# Substitutions in a minibinder against a Verrucomicrobiota protein

The target was a peptidase C-terminal archaeal/bacterial domain-containing protein from Verrucomicrobiota.

Target sequence: MKLRFLCAFSVALTLAGVRAQEADNEVEARRVALELAGAFSNDGFKIRDGHWAGEVKNDSPAVIAVNLYAGNQYWFSVGSNEKDAKFSVTLNDETGQPVPADDYHGEATAAAGFSPTTSGQYFVSISPSDPAAGTFCLVYSYK

Starting binder sequence: QYSEEELKEFGEKHVKRNENGIYYIPSKYAKGFTMEELAEIFKLDPEEMKKRGETDFLPPEEREQ

Predicted starting complex, target first:
């Protein structure tokens, strides 16, 4: 058996295992995010269909574009697959300037509440601090 | 450090759209940019995006064209 063939086979198996773990991490992050968003639904918020999930690494935020409408109230709920995750959820307007938001922090969760006065594009940033990397899921809701 | 043209080209290459129509920049591509630079990166050309059939970034009233 050629050594090069065996090495290629081992690399392929390693990549499949990494992708399965990433999928499991995103499923858990989504479960956590939806649990938090469910709490806001008790206050009359509707969860927007769809979610974002992914990894955040190396002191660099994940940045997610959302379209918001003046006159609505929004909550951006984020969950992590890590139970001890510490992170922030922040909002910026279309020029990159921060907007004021209500903060919520819980176990492996954080949320930002915002009621825009101008309709348009905004950015949600997920910034991990401890650990400085992780898997996250964003859902958001409105009323 | 970056020109407006470089930021636009970066955005056209690295701004991603997930299966739910949500636009984002993965953390691995966002490193080293300020939020002002990232906002420029997200300024997608609406006419170019319409040619590609990508209109989810538009307000709902504009999506139904």
């Amino acid at each position: 058996m050629k050594l090069r063939f065996l090495c290629a086979f081992s690399v392929a198996l390693t990549l499949a295992g990494v992708r399965a773990q990433e999928a499991d991490n995103e499923v858990e992050a989504r479960r956590v995010a939806l649990e938090l968003a469910g709490a806001f639904s008790n206050d009359g918020f509707k969860i927007r269909d769809g979610h974002w999930a992914g990894e955040v690494k190396n002191d660099s935020p994940a940045v997610i574009a959302v379209n918001l409408y003046a006159g609505n109230q929004y909550w951006f709920s984020v969950g992590s697959n890590e139970k001890d995750a510490k992170f922030s959820v922040t909002l910026n307007d279309e020029t990159g300037q921060p907007v004021p938001a209500d903060d919520y922090h819980g176990e492996a969760t954080a949320a930002a509440g915002f009621s825009p006065t101008t309709s348009g594009q905004y950015f949600v940033s997920i910034s991990p601090s401890d650990p400085a990397a992780g898997t996250f899921c964003l859902v958001y809701s409105y009323k | 450090q970056y020109s407006e043209e470089e930021l636009k080209e970066f955005g056209e290459k690295h701004v991603k759209r997930n299966e739910n129509g949500i636009y984002y920049i993965p953390s691995k591509y966002a490193k080293g940019f300020t939020m002002e630079e990232l906002a420029e990166i997200f300024k997608l050309d609406p006419e170019e995006m319409k040619k590609r059939g990508e209109t989810d970034f538009l307000p709902p009233e504009e999506r139904e064209q």

All structures and binding effects described here were predicted by computer rather than measured.

## N20→D

Binder loop residue N20 lay against target G50 and hydrogen-bonded to the backbone and side chain of H51. When N20→D was introduced into the starting design, predicted binding improved, and the substitution was kept. D20 lost the bond to the histidine side chain, but its backbone bonded to target R48, which may explain the gain.

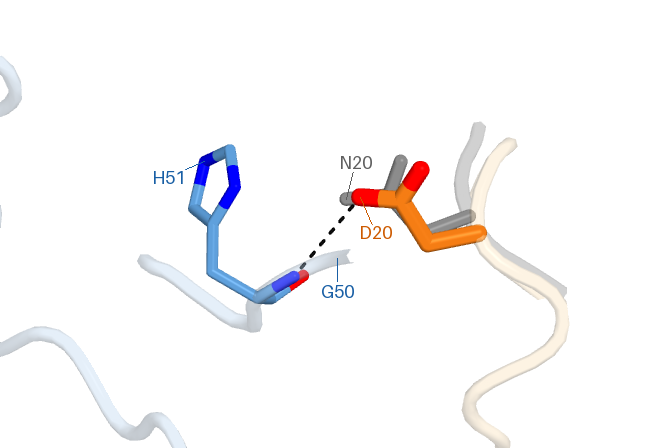
N20→D beside target G50 and H51, with the old side chain gray, the new one orange and target residues blue. Throughout, dashed lines are the polar contacts of just the one model drawn; the description keeps to bonds found in a majority of the models.

## R63→A

R63, in the binder's tail, had no lasting target contact. The R63→A mutant's affinity was estimated to be close to that of the best design so far, so arginine stayed. Alanine found no partner either, suggesting that this side chain contributed little.

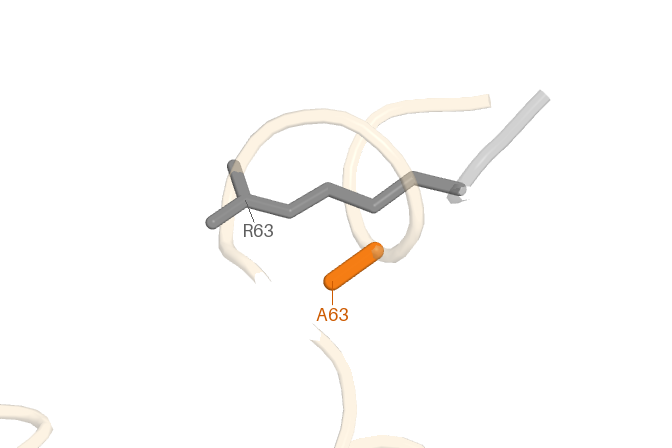
R63→A, with the old binder overlaid on the new pose and no target residue near enough to draw.

## M35→I

M35, in the binder's second helix, rested against target N92, G96 and F123. With M35→I, predicted binding moved sharply downward. Isoleucine no longer reached F123, and binder E36 lost its hydrogen bond to target Q97. A shorter, branched side chain probably could not match the reach of methionine, which was retained.

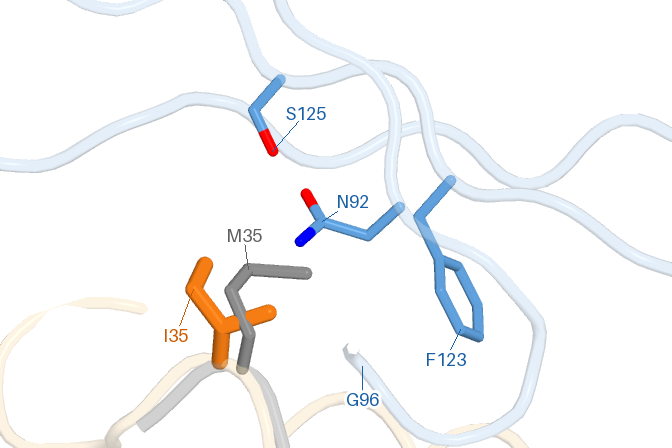
M35→I with target N92, G96, F123 and S125.

## P46→F

P46, in the same helix, made no steady contact with the target. The predicted consequence of P46→F was greatly strengthened binding, and this mutant became the best design so far. The ring settled against target A65 and Q121, while binder M35 traded target F123 for V63 and binder S27 gained target A62. Phenylalanine probably covered exposed strand surface, and removing proline may also have helped the helix.

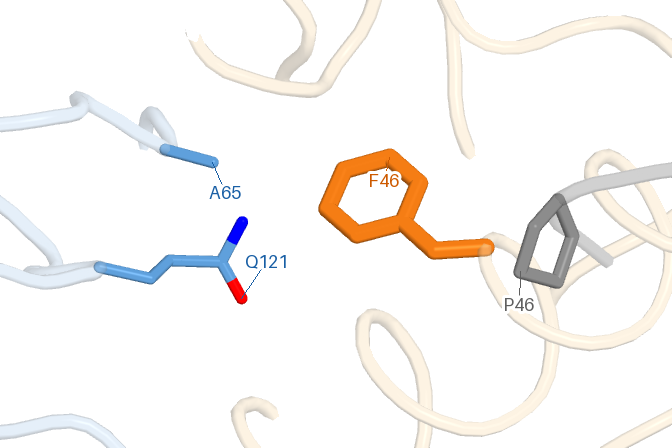
P46→F with target A65 and Q121, the old binder overlaid on the new pose.

## A39→E + F42→N + F57→Y

Binder helix residue A39 touched target T95 and F123, and its neighbor F42 touched target V63, A65 and F123. The backbone of binder loop residue F57 bonded to target N67. For this combination, the model expected binding to fall steeply, and it was dropped. The mutant could not be placed reliably on the target. Polar groups on a largely hydrophobic patch were a plausible cause, though no single substitution could be blamed.

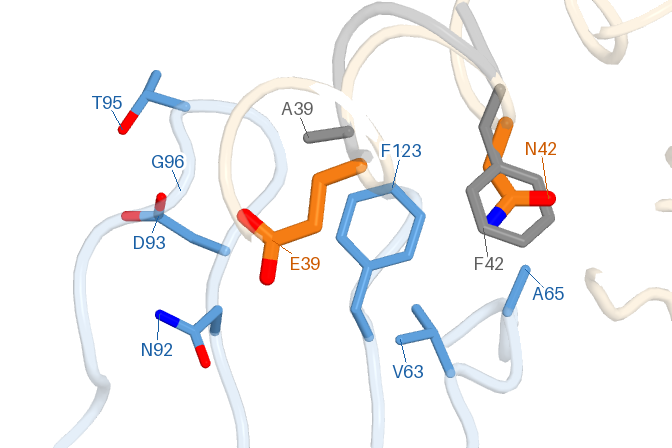
A39→E + F42→N with target residues including V63, A65, T95 and F123.

## M35→I + F46→D + E61→N

Binder M35 met target V63, N92 and G96, binder F46 met target A65 and Q121, and binder E61 hydrogen-bonded to target Y69. Together, the substitutions were predicted to make a looser binder and were discarded. I35 lost V63 and D46 had no steady partner, although N61 touched target N67 and Y69. Reduced hydrophobic contact along the helix was a likely cause.

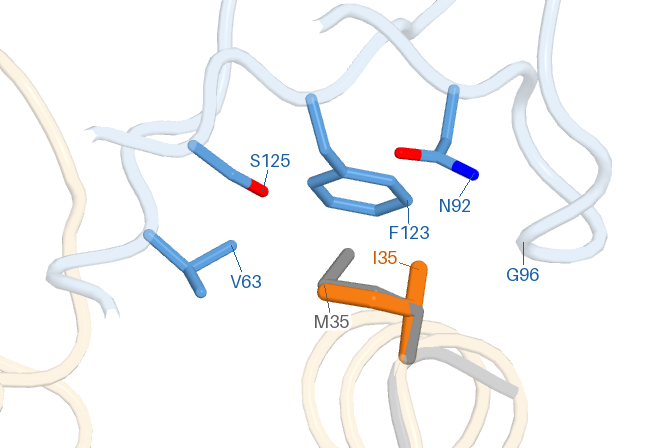
M35→I with target V63, N92, G96, F123 and S125.

## L38→I

L38, in the binder's second helix, only grazed target V63. When L38→I was introduced into the best design so far, predicted binding held steady, so leucine stayed. Isoleucine made fuller contact with V63, but binder F42 lost its own, so the effects may have canceled.

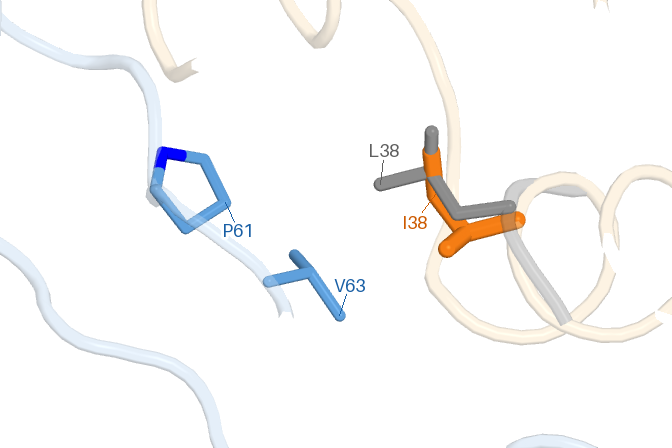
L38→I with target P61 and V63.

## F46→Y

Binder F46 lay against target A65 and Q121. The F46→Y mutant's affinity was estimated to be lower than that of the best design so far, and phenylalanine remained. Tyrosine held no steady contact, and binder E61 lost target Y69. The added hydroxyl may have been hard to accommodate where the plain ring had fitted.

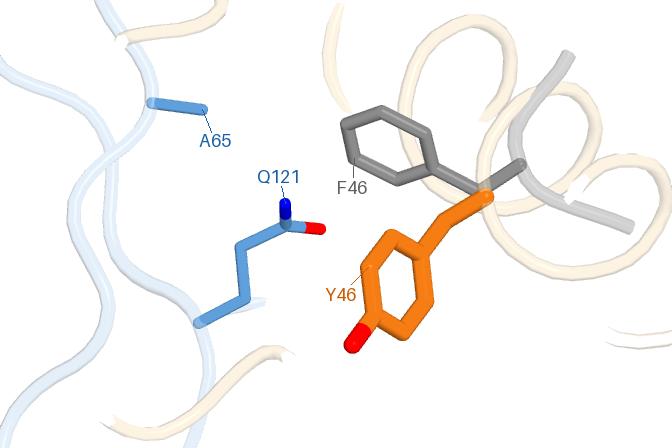
F46→Y with target A65 and Q121.

## A30→W

Binder loop residue A30 touched target P61. With A30→W, the direction of predicted binding was downward, so alanine stayed. Tryptophan reached target S60 as well as P61, but binder M35 and F42 lost target V63, and binder F46 lost target A65. The bulky ring may have nudged the helix out of position.

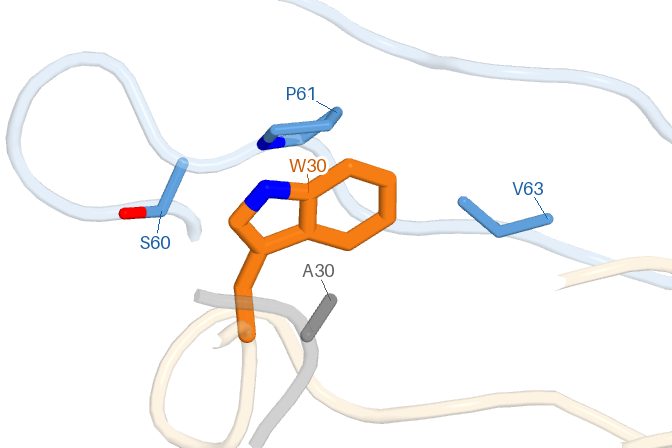
A30→W with target S60, P61 and V63.

## D20→T + I25→L + L38→I

Binder D20 touched target G50 and bonded to the H51 backbone. Binder strand residue I25 paired backbone to backbone with target V63, which binder L38 brushed. The computed consequence of the combination was strengthened binding, and all three substitutions were carried forward.

T20 and L25 kept their predecessors' contacts, I38 leaned on V63, and binder M35 regained target F123. Binder F42 and F46 lost target V63 and A65, respectively. Since L38→I alone had been neutral, the gain probably required at least one of the others.

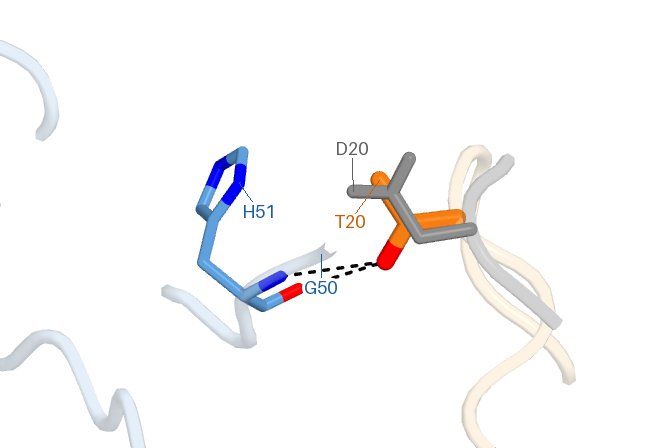
D20→T with target G50 and H51.

## F57→M

Binder F57 hydrogen-bonded to target N67 through its backbone. For F57→M, the model expected binding to fall sharply, and the substitution was dropped. Methionine lost that bond and instead touched target R48, Y74, Y140 and Y142, while binder S27, A30 and K31 lost contacts with the target's D59–P61 loop. The new contacts may have come at the cost of shifting the binder.

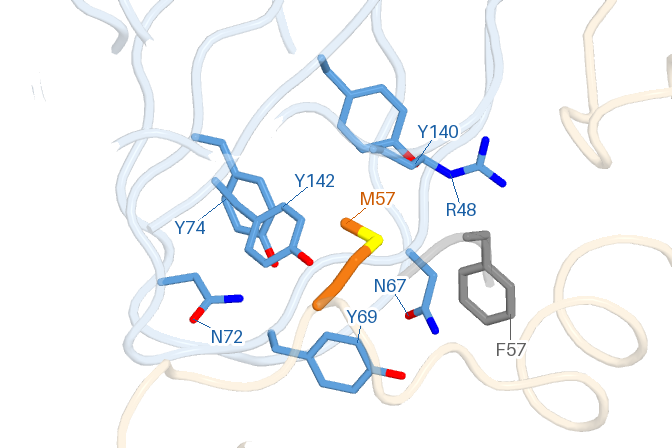
F57→M with target residues including R48, N67, Y74, Y140 and Y142, the old binder overlaid on the new pose.

## Y23→F + F57→N + E61→V

Binder strand residue Y23 paired with the backbone of target A65, while binder F57 and E61 bonded to target N67 and Y69, respectively. By prediction, these substitutions made the binder looser than the best design so far, and none was kept. F23 preserved the pairing and V61 bonded to Y69 through its backbone, but N57 had no steady contact and binder P59 lost N67. Release of N67 may have contributed, although the effects could not be separated.

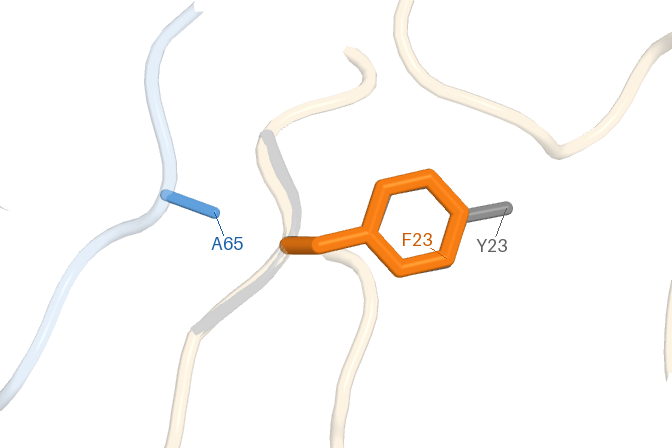
Y23→F with target A65.

## F42→Y

Binder F42 sat against target A65 and F123. When F42→Y was introduced, predicted binding declined steeply, so phenylalanine stayed. Tyrosine kept those contacts and added a hydrogen bond to the target V63 backbone, but binder F46 lost target Q121 and binder A30 lost target P61. The new bond probably did not repay the cost of burying a hydroxyl.

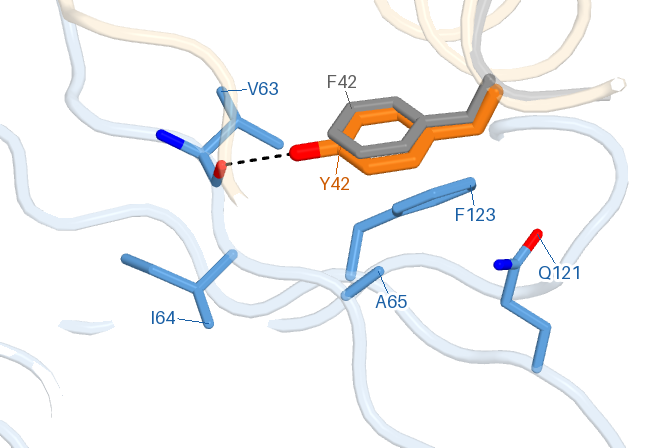
F42→Y with target V63, I64, A65, Q121 and F123.

## E19→D

Binder loop residue E19 only skimmed target H51. The E19→D mutant's affinity was estimated to be close to that of the best design so far, which remained unchanged. The shorter aspartate made no lasting contact, suggesting that the glancing one had mattered little.

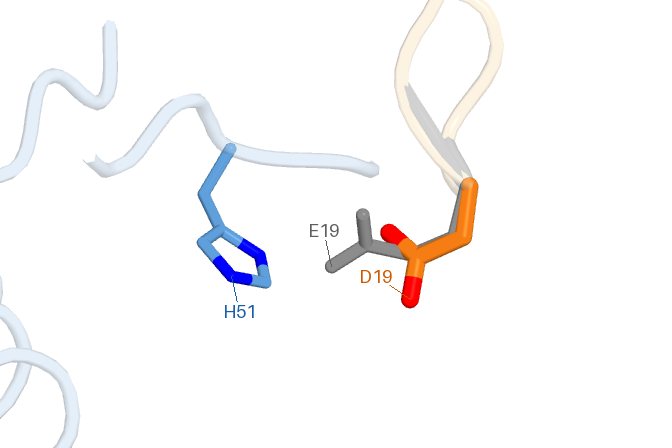
E19→D with target H51.

## E19→S

This substitution removed the charge from binder E19, at the fringe of target H51. With E19→S, predicted binding showed no clear shift, and glutamate stayed. Serine had no steady partner, so neither length nor charge appeared important here.

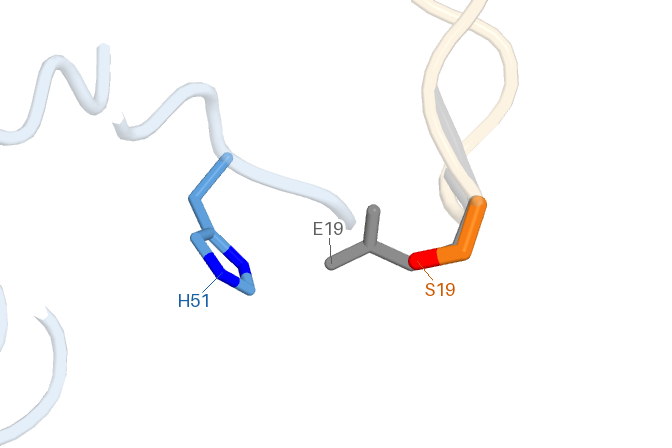
E19→S with target H51.

## Y23→M

Binder Y23 met target A65 through backbone pairing alone. The predicted consequence of Y23→M was greatly weakened binding, and tyrosine was retained. The pairing survived, so local contacts did not explain the drop. Elsewhere, binder S27, A30 and E61 lost interactions with target S60, P61 and Y69, respectively, hinting that the ring supported the binder's own fold.

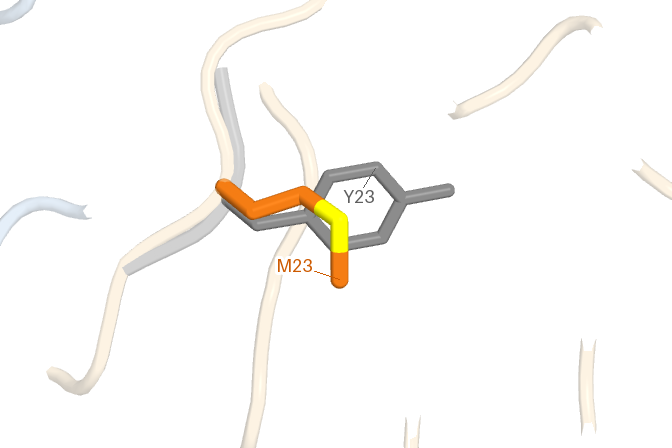
Y23→M, with no target residue near enough to draw.

## The resulting design

The best design overall carried N20→T + I25→L + L38→I + P46→F and was predicted to bind far better than the start.

Final binder sequence: QYSEEELKEFGEKHVKRNETGIYYLPSKYAKGFTMEEIAEIFKLDFEEMKKRGETDFLPPEEREQ

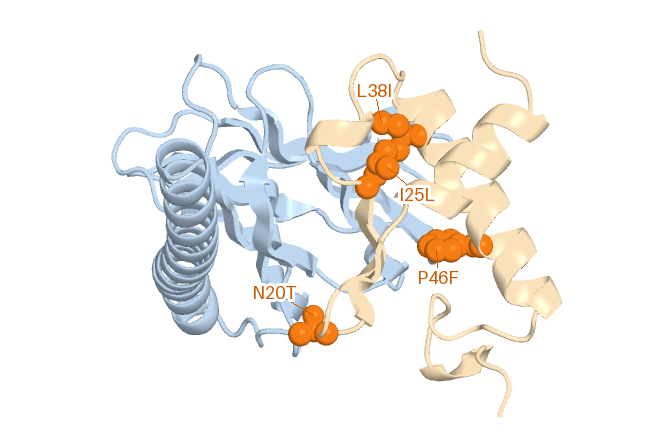
The final complex, with the target pale blue, the binder pale orange and side chains that differ from the start as orange spheres.

## What this target wants from a binder

The predictions favored a hydrophobic helix face over target V63, A65, Q121 and F123. On the binder, that meant a long, flexible methionine at 35 and phenylalanines at 42 and 46, where even tyrosine did worse. Position 38 accepted leucine or isoleucine, and alanine remained at 39, though it was never varied alone.

Binder strand positions 23 and 25 paired with the backbones of target A65 and V63, with tyrosine favored over methionine at 23. Among the loops, the favored designs had a small polar residue at 20, alanine rather than tryptophan at 30, and phenylalanine at 57. Positions 19 and 63 tolerated the substitutions tried.

The predictions argued against polar groups on the helix face, extra bulk beside target P61, and removal of the aromatic rings at binder positions 23 and 57.